# Side-chain replacements in a minibinder against a phosphopantetheine attachment site

The target was a bacterial phosphopantetheine attachment site.

Target sequence: MRGSKPLADAERTQTEAAITALVSRALGDPQQPKPQPHDEFRALGLDSQSLVALIATVERQFGIQFGLDTPPEAFASIAQLTDEVRRLSSAQIAN

Starting minibinder: SEEEEKKIYSKKIKEYSSAIFKLAKAKKKGKAGEETKREADLLEKSAKAVLKLFEENPDNLEILKAANRYIERLLLVAMYIFGQ

Computed backbone of the complex, before any changes:
């Protein structure tokens, strides 16, 4: 645990777990192993329609909007998506 | 005003769909793998569907808002898939 930020670590872990669950649902295969935070979405088999739906679901669940200035890397993995969601939630950026 | 919003959303829908078509066309012409070309086709079809929805409902602000939000998400995905 990091010293003065145990709440921030728990919040990130909770966000990552929520996004992992959404990604698992988007993959749609209960036989597939749980996706790992650094697995690339394209390597996991997420297609563009599934990724669009995932983005929309993440926006609704976390009360955020991804702007067109979002770095493309944010949509590459659970870990990177988690970091971008947390950044937007802190900044309260909405379109 | 509502009329200004309709104009803004209409302009954005046309601009963003055009951007998606350009990205998809470039990938279909290049040496991209078959999976990437399939994704380009799917994104192109989705953008065409949004344009059709927009053309059928040009004065409905709520439809224009929804179409704009959807086309923005399509463009974000296209930039990720094809900008890598």
């Amino acid at each position: 645990m990091r010293g003065s930020k145990p709440l921030a670590d728990a919040e990130r872990t909770q966000t990552e777990a929520a996004i992992t669950a959404l990604v698992s649902r988007a993959l749609g295969d209960p036989q597939q192993p749980k996706p790992q935070p650094h697995d690339e979405f394209r390597a996991l088999g997420l297609d563009s329609q599934s990724l669009v739906a995932l983005i929309a679901t993440v926006e609704r669940q976390f009360g955020i909007q991804f702007g067109l200035d979002t770095p493309p890397e944010a949509f590459a993995s659970i870990a990177q998506l988690t970091d971008e969601v947390r950044r937007l939630s802190s900044a309260q950026i909405a379109n | 005003s509502e009329e200004e919003e309709k104009k803004i959303y209409s302009k954005k829908i046309k601009e963003y769909s055009s951007a998606i078509f350009k990205l998809a066309k470039a990938k279909k012409k290049g040496k991209a793998g078959e999976e990437t070309k399939r994704e380009a086709d799917l994104l192109e079809k989705s953008a065409k569907a949004v344009l059709k929805l927009f053309e059928e409902n040009p004065d409905n602000l709520e439809i224009l808002k929804a179409a704009n939000r959807y086309i923005e998400r399509l463009l974000l995905v296209a930039m990720y898939i094809f900008g890598q």

All structures and binding effects described here were computed, and none was measured.

## Round 1

V77M+Y80W+I81Y altered the binder's third helix. V77 had rested against target S48, L51 and V52, and Y80 against target R42, L51, P72, F75 and A76, while I81 touched S48 and made a backbone hydrogen bond to R42. Computed binding fell sharply. M77 reached target I55 and F75 but left S48, W80 gained hydrogen bonds but lost P72 and A76, and Y81 only grazed R42. Together, the larger side chains may have fitted this surface poorly.

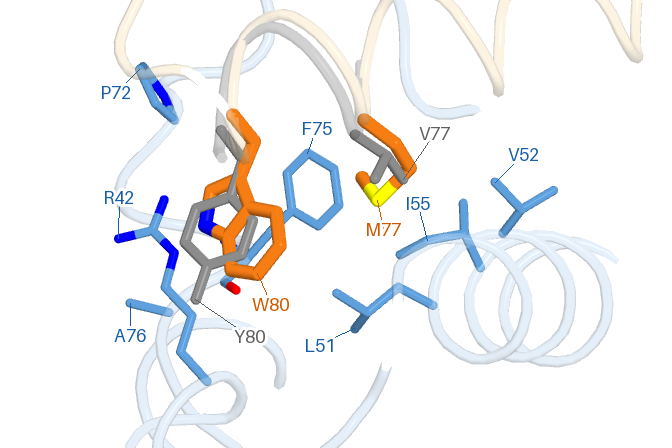
Y80W and V77M near target R42, L51, V52 and F75, with old side chains gray, new ones orange and target residues blue. The close-ups each come from a single predicted structure, whose polar contacts are dashed; the text goes by what most predictions agree on, which may be fewer bonds.

## Round 2

R73K+V77L+Y80F again changed the starting design's third helix, including R73, which lay against target I55 and A56 and formed a salt bridge with E59. The modelled interface deteriorated severely, and no reliable pose emerged. Each replacement was conservative, so exact side-chain shape or the tyrosine hydroxyl may have mattered.

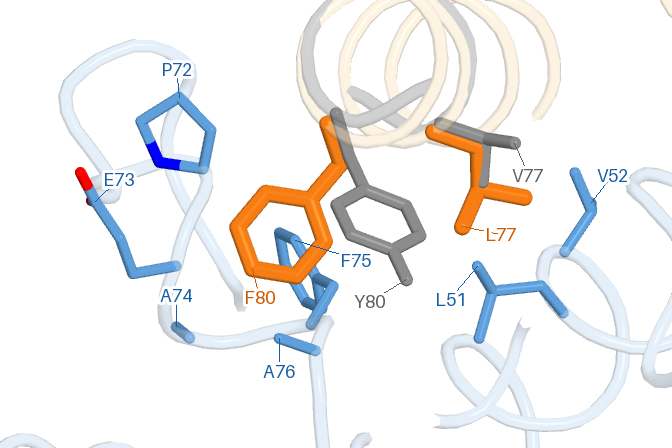
Y80F and V77L, superposed on the earlier pose, near target L51, V52, P72 and F75.

## Round 3

E39L+R73G+L75I replaced R73 along with E39, a second-helix residue beside target D47, and L75, which touched target L68. Computed binding dropped steeply, leaving the binder's placement uncertain. Glycine cannot form a salt bridge and tends to destabilize helices, although its share of the loss was not isolated.

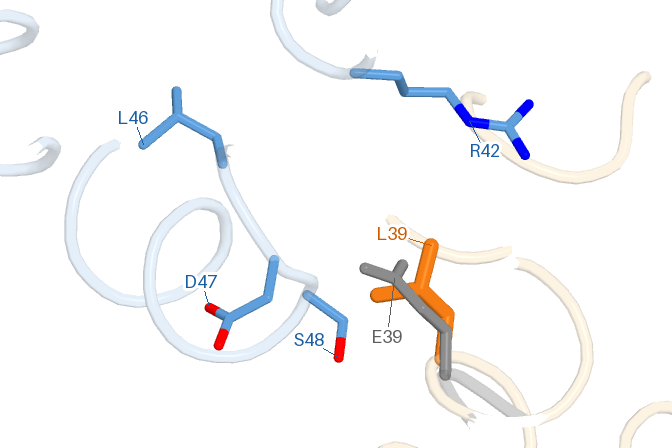
E39L, superposed on the earlier pose, near target R42, D47 and S48.

## Round 4

V77H changed only the binder valine that sat against target S48, L51 and V52. A large fall in computed binding followed, with no dependable pose. A bulkier, polar ring probably suited this mostly hydrophobic patch less well than compact valine.

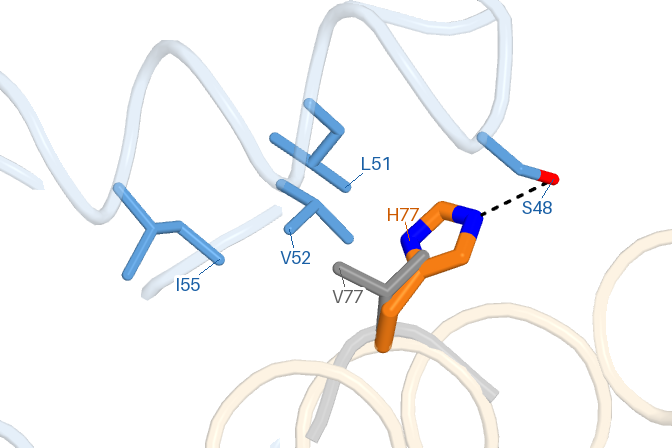
V77H beside target S48, L51, V52 and I55.

## Round 5

E39S shortened the binder side chain next to target D47 and removed its charge. Computed binding was essentially unchanged, and the starting design was retained. S39 merely brushed target S48, suggesting that the contact with D47 was dispensable.

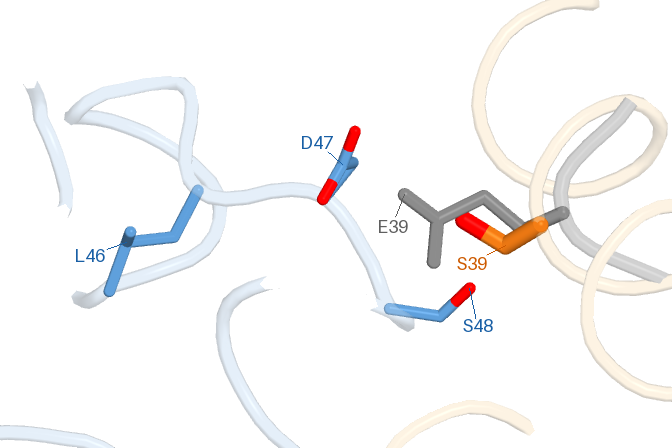
E39S beside target L46, D47 and S48.

## Round 6

E39L, this time alone, replaced the same neighbor of target D47. The modelled interface deteriorated markedly. L39 still lay against D47, so lost contact did not explain the result. Since serine had been tolerated, a hydrophobic group may have been unfavorable beside the target's carboxylate.

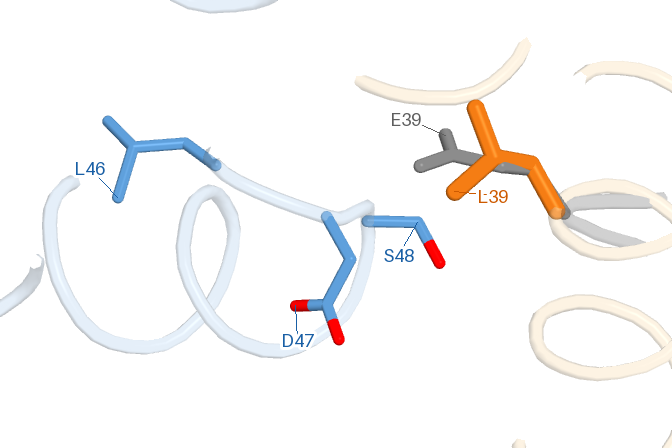
E39L beside target L46, D47 and S48.

## Round 7

R69N+R73V+V77T replaced both binder arginines that paired with target E59, together with the valine against L51 and V52. Computed binding went far down, and the complex could not be modelled with confidence. Lost charge pairing and a hydroxyl on a hydrophobic patch were both plausible causes.

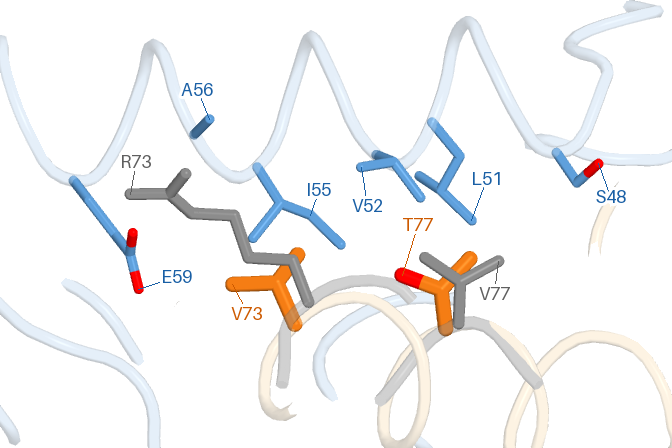
R73V and V77T near target L51, V52, I55, A56 and E59.

## Round 8

L74V+V77Y+Y80I changed binder L74, which lightly touched target V52, and the more extensively engaged V77 and Y80. The modelled interface became much poorer. The binder shifted: V74 had no stable contact, Y77 kept only target V52 and I80 only L51, and neighboring binder residues lost packing too. Moving the aromatic bulk from position 80 to 77 may have unseated the helix.

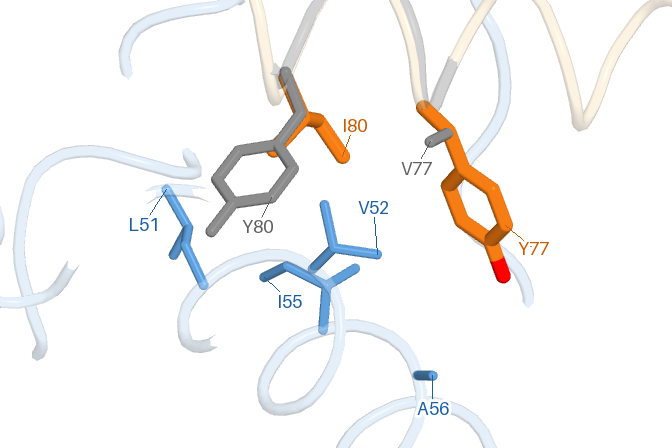
Y80I and V77Y near target L51, V52, I55 and A56, with the old binder superposed on the new pose.

## Round 9

E72R reversed the charge of a third-helix residue that had only skimmed target L68. Computed binding rose substantially, and this variant became the best design so far. R72 formed a salt bridge with target E59, lay against Q65 and hydrogen-bonded to the backbone of F66. Arginine's length and positive tip probably let it engage both the acidic helix residue and the adjoining loop.

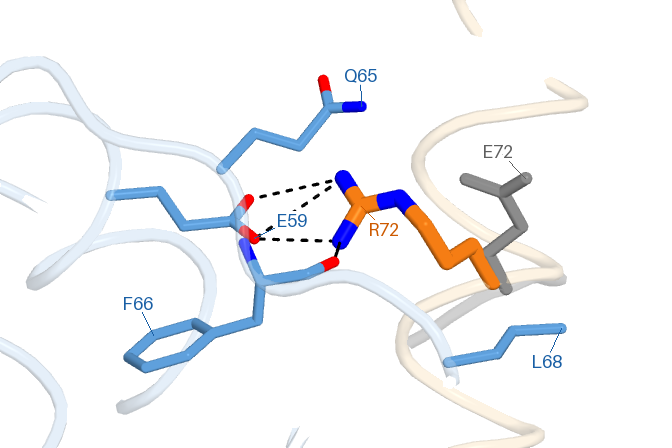
E72R beside target E59, Q65, F66 and L68.

## Round 10

E39S+L76M+Q84V was applied to the E72R design. There, binder E39 formed a salt bridge with target R42, L76 sat among target F66, L68 and F75, and the terminal Q84 had no persistent contact. Computed binding declined heavily. M76 lost L68, while S39 and V84 only grazed target S48 and P72, respectively. Poorer hydrophobic packing may have contributed, as may losing a salt bridge that E39 had lacked in round 5.

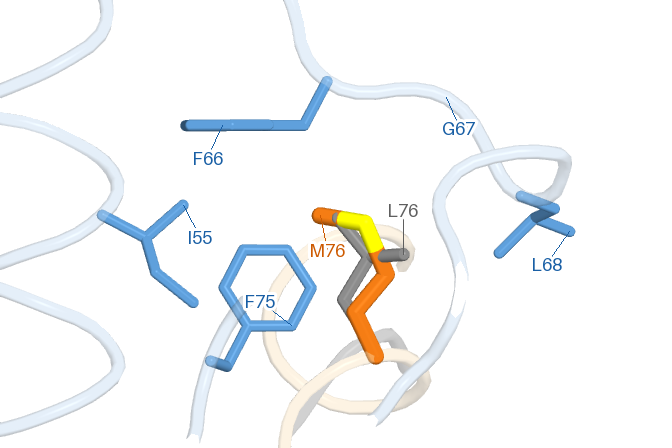
L76M among target I55, F66, L68 and F75.

## Round 11

R72Y replaced the binder arginine engaging target E59, Q65 and F66. The modelled interface deteriorated greatly, and no credible pose remained. Tyrosine is large and can donate a hydrogen bond, but it presumably could not stand in for a flexible, positively charged side chain.

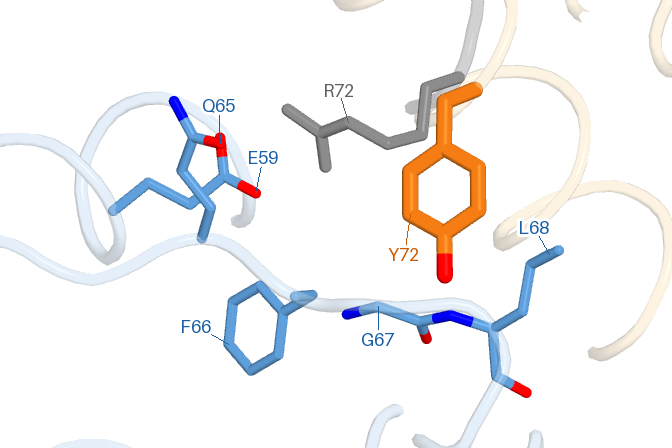
R72Y near target E59, Q65, F66 and L68.

## Round 12

E35R+E39D+L43F altered the binder's second helix, where E35 had no lasting target contact, E39 paired with target R42 and L43 touched S48. The modelled interface improved, and these replacements joined E72R in the best design so far. D39 hydrogen-bonded to S48 and F43 packed against it, while binder V77 left S48 and binder L42 gained target Q49. Better engagement around S48 may have outweighed the placement of R35 near the like-charged target R42, but no replacement could be credited individually.

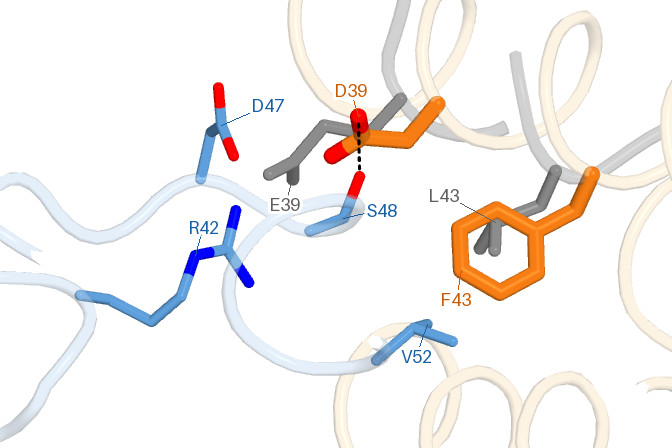
E39D and L43F near target R42, D47, S48 and V52.

## Round 13

D39S+F43S+M79L replaced the binder's hydrogen-bonding and aromatic partners of target S48, plus a third-helix methionine lightly touching target L68 and P72. Computed binding went down. S39 barely reached S48, S43 made no consistent contact, and L79 only brushed P72. Although binder V77 regained S48, the loss was consistent with a useful role for the D39 and F43 pair.

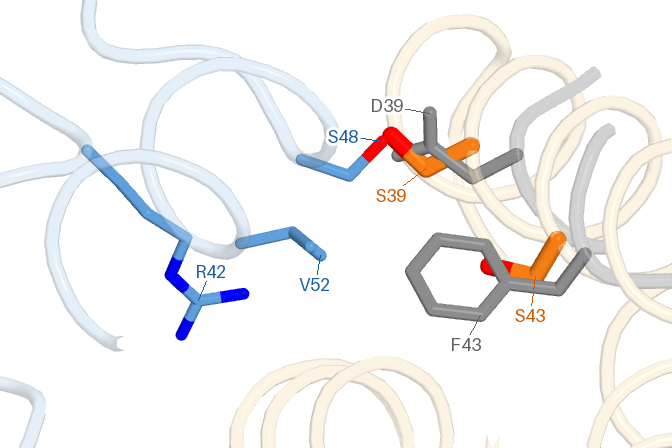
D39S and F43S near target R42, S48 and V52.

## Round 14

L42G+R73A+Y80L shortened binder residues that contacted target Q49, the I55–E59 stretch and the patch around L51 and F75, respectively. The result was lower computed binding than for the best design so far. G42 scarcely touched Q49, A73 packed against target V52, I55 and A56 without a salt bridge, and L80 retained only P72. Binder L76 also lost F75, so reduced hydrophobic coverage probably contributed.

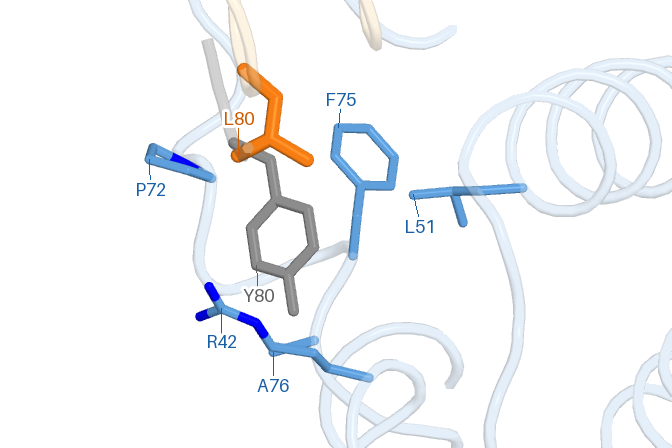
Y80L near target R42, L51, P72, F75 and A76.

## Round 15

F43L+R73A+I81L replaced two binder residues resting on target S48 and the arginine spanning I55, A56 and E59. The modelled interface deteriorated. L43 and L81 both kept S48, and L81 added target R42, but A73 only grazed V52 and I55, and binder L76 lost F66. Removing the arginine was a plausible, though unisolated, cause.

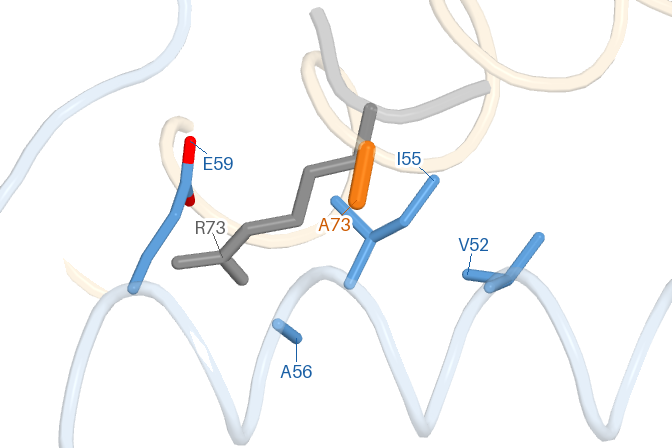
R73A near target V52, I55, A56 and E59.

## Round 16

M79F placed a ring where the binder's methionine had lightly touched target L68 and P72. Computed binding held about level, and the replacement was not carried forward. F79 packed against P72 while binder L75 lost L68, so the gain and loss may have cancelled.

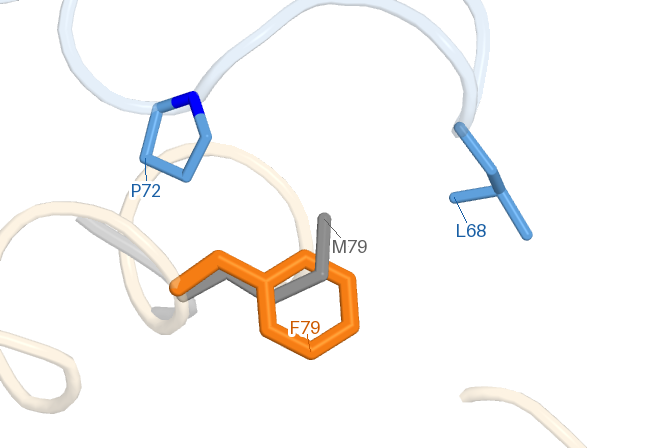
M79F beside target L68 and P72.

## Round 17

Y16L+R72H+I81T changed the binder's first-helix contact with target L68, its link to E59, Q65 and F66, and a contact with S48. Computed binding decreased. H72 kept the hydrogen bond to the F66 backbone and touched target G67 and L68, but formed no salt bridge. L16 and T81 made only glancing contacts, so losses at several sites may have added up.

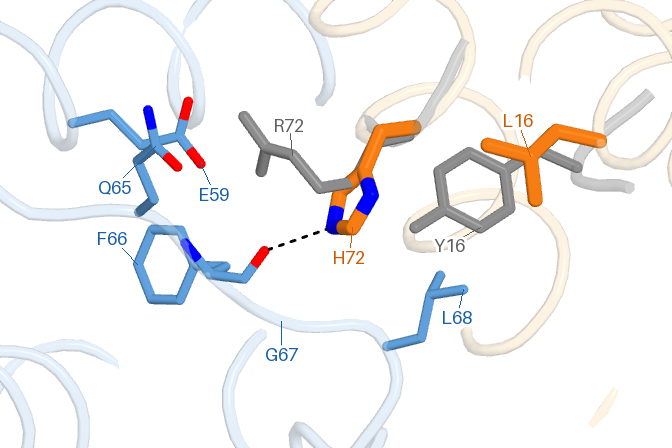
R72H and Y16L near target E59, Q65, F66, G67 and L68.

## Round 18

R72H alone replaced the binder's partner of target E59, Q65 and F66. Computed binding went down sharply. H72 touched only target L68, and a renewed salt bridge from binder R69 to E59 did not compensate. Histidine, shorter and mostly uncharged, probably could not span the site. The backbone hydrogen bond retained in round 17 might explain the milder loss there.

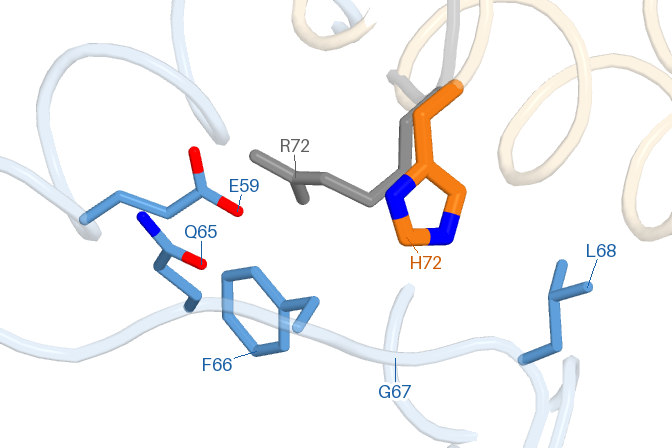
R72H near target E59, Q65, F66 and L68.

## Round 19

Y16Q+R73A+Y80M replaced the binder tyrosine on target L68, the arginine paired with E59 and the tyrosine reaching from R42 to A76. The modelled interface worsened. Q16 barely met L68, A73 packed without a salt bridge, and M80 kept target L51, P72 and F75 but lost R42 and A76. Methionine apparently covered this broad patch less fully, although the other replacements may have shared the cost.

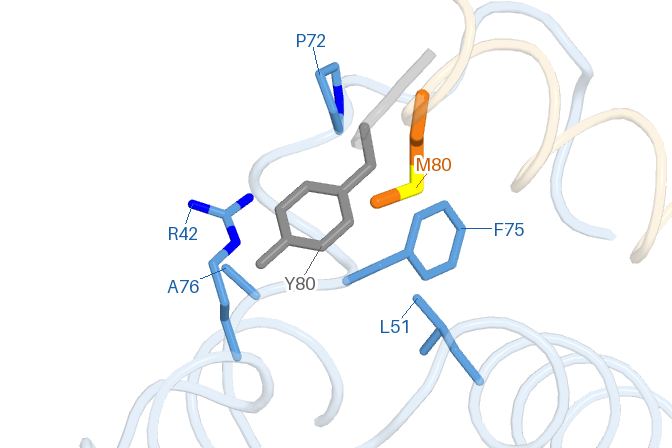
Y80M near target R42, L51, P72, F75 and A76.

## The best design and what the predictions favored

The best design overall came from round 12 and carried E35R+E39D+L43F+E72R. Its computed binding was far above that of the starting design, and its interface was modelled with confidence.

Final sequence: SEEEEKKIYSKKIKEYSSAIFKLAKAKKKGKAGERTKRDADLFEKSAKAVLKLFEENPDNLEILKAANRYIRRLLLVAMYIFGQ

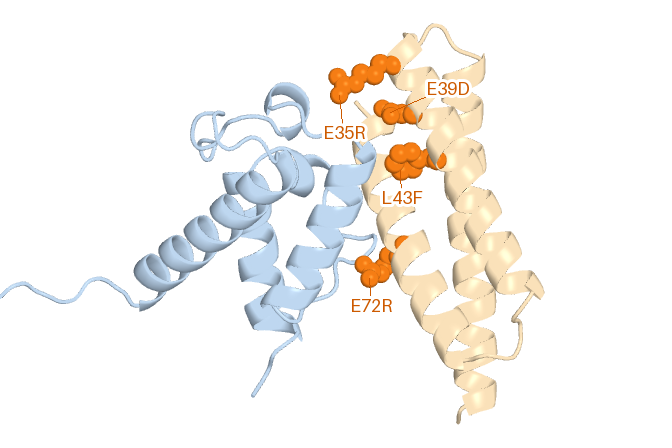
The whole final complex, with the target pale blue, the binder pale orange and side chains that differ from the start as orange spheres.

The predictions favored a third helix with a closely fitting hydrophobic face: leucine at binder position 76 against target F66, L68 and F75, compact valine at 77 against L51 and V52, and tyrosine at 80 across R42, L51, P72, F75 and A76. Beside this face, they favored arginines at 72 and 73, both pairing with target E59. Single replacements directly supported R72 and V77, whereas the evidence for R73, L76 and Y80 came from combinations.

Around target S48, the predictions favored aspartate at binder position 39 together with phenylalanine at 43, with I81 also in contact. Position 79 tolerated either methionine or phenylalanine. The choices to avoid, on this computed evidence, were leucine at 39, histidine at 77, and tyrosine or histidine in place of R72, along with combinations that removed R73 or reshaped the packing at 76, 77 and 80.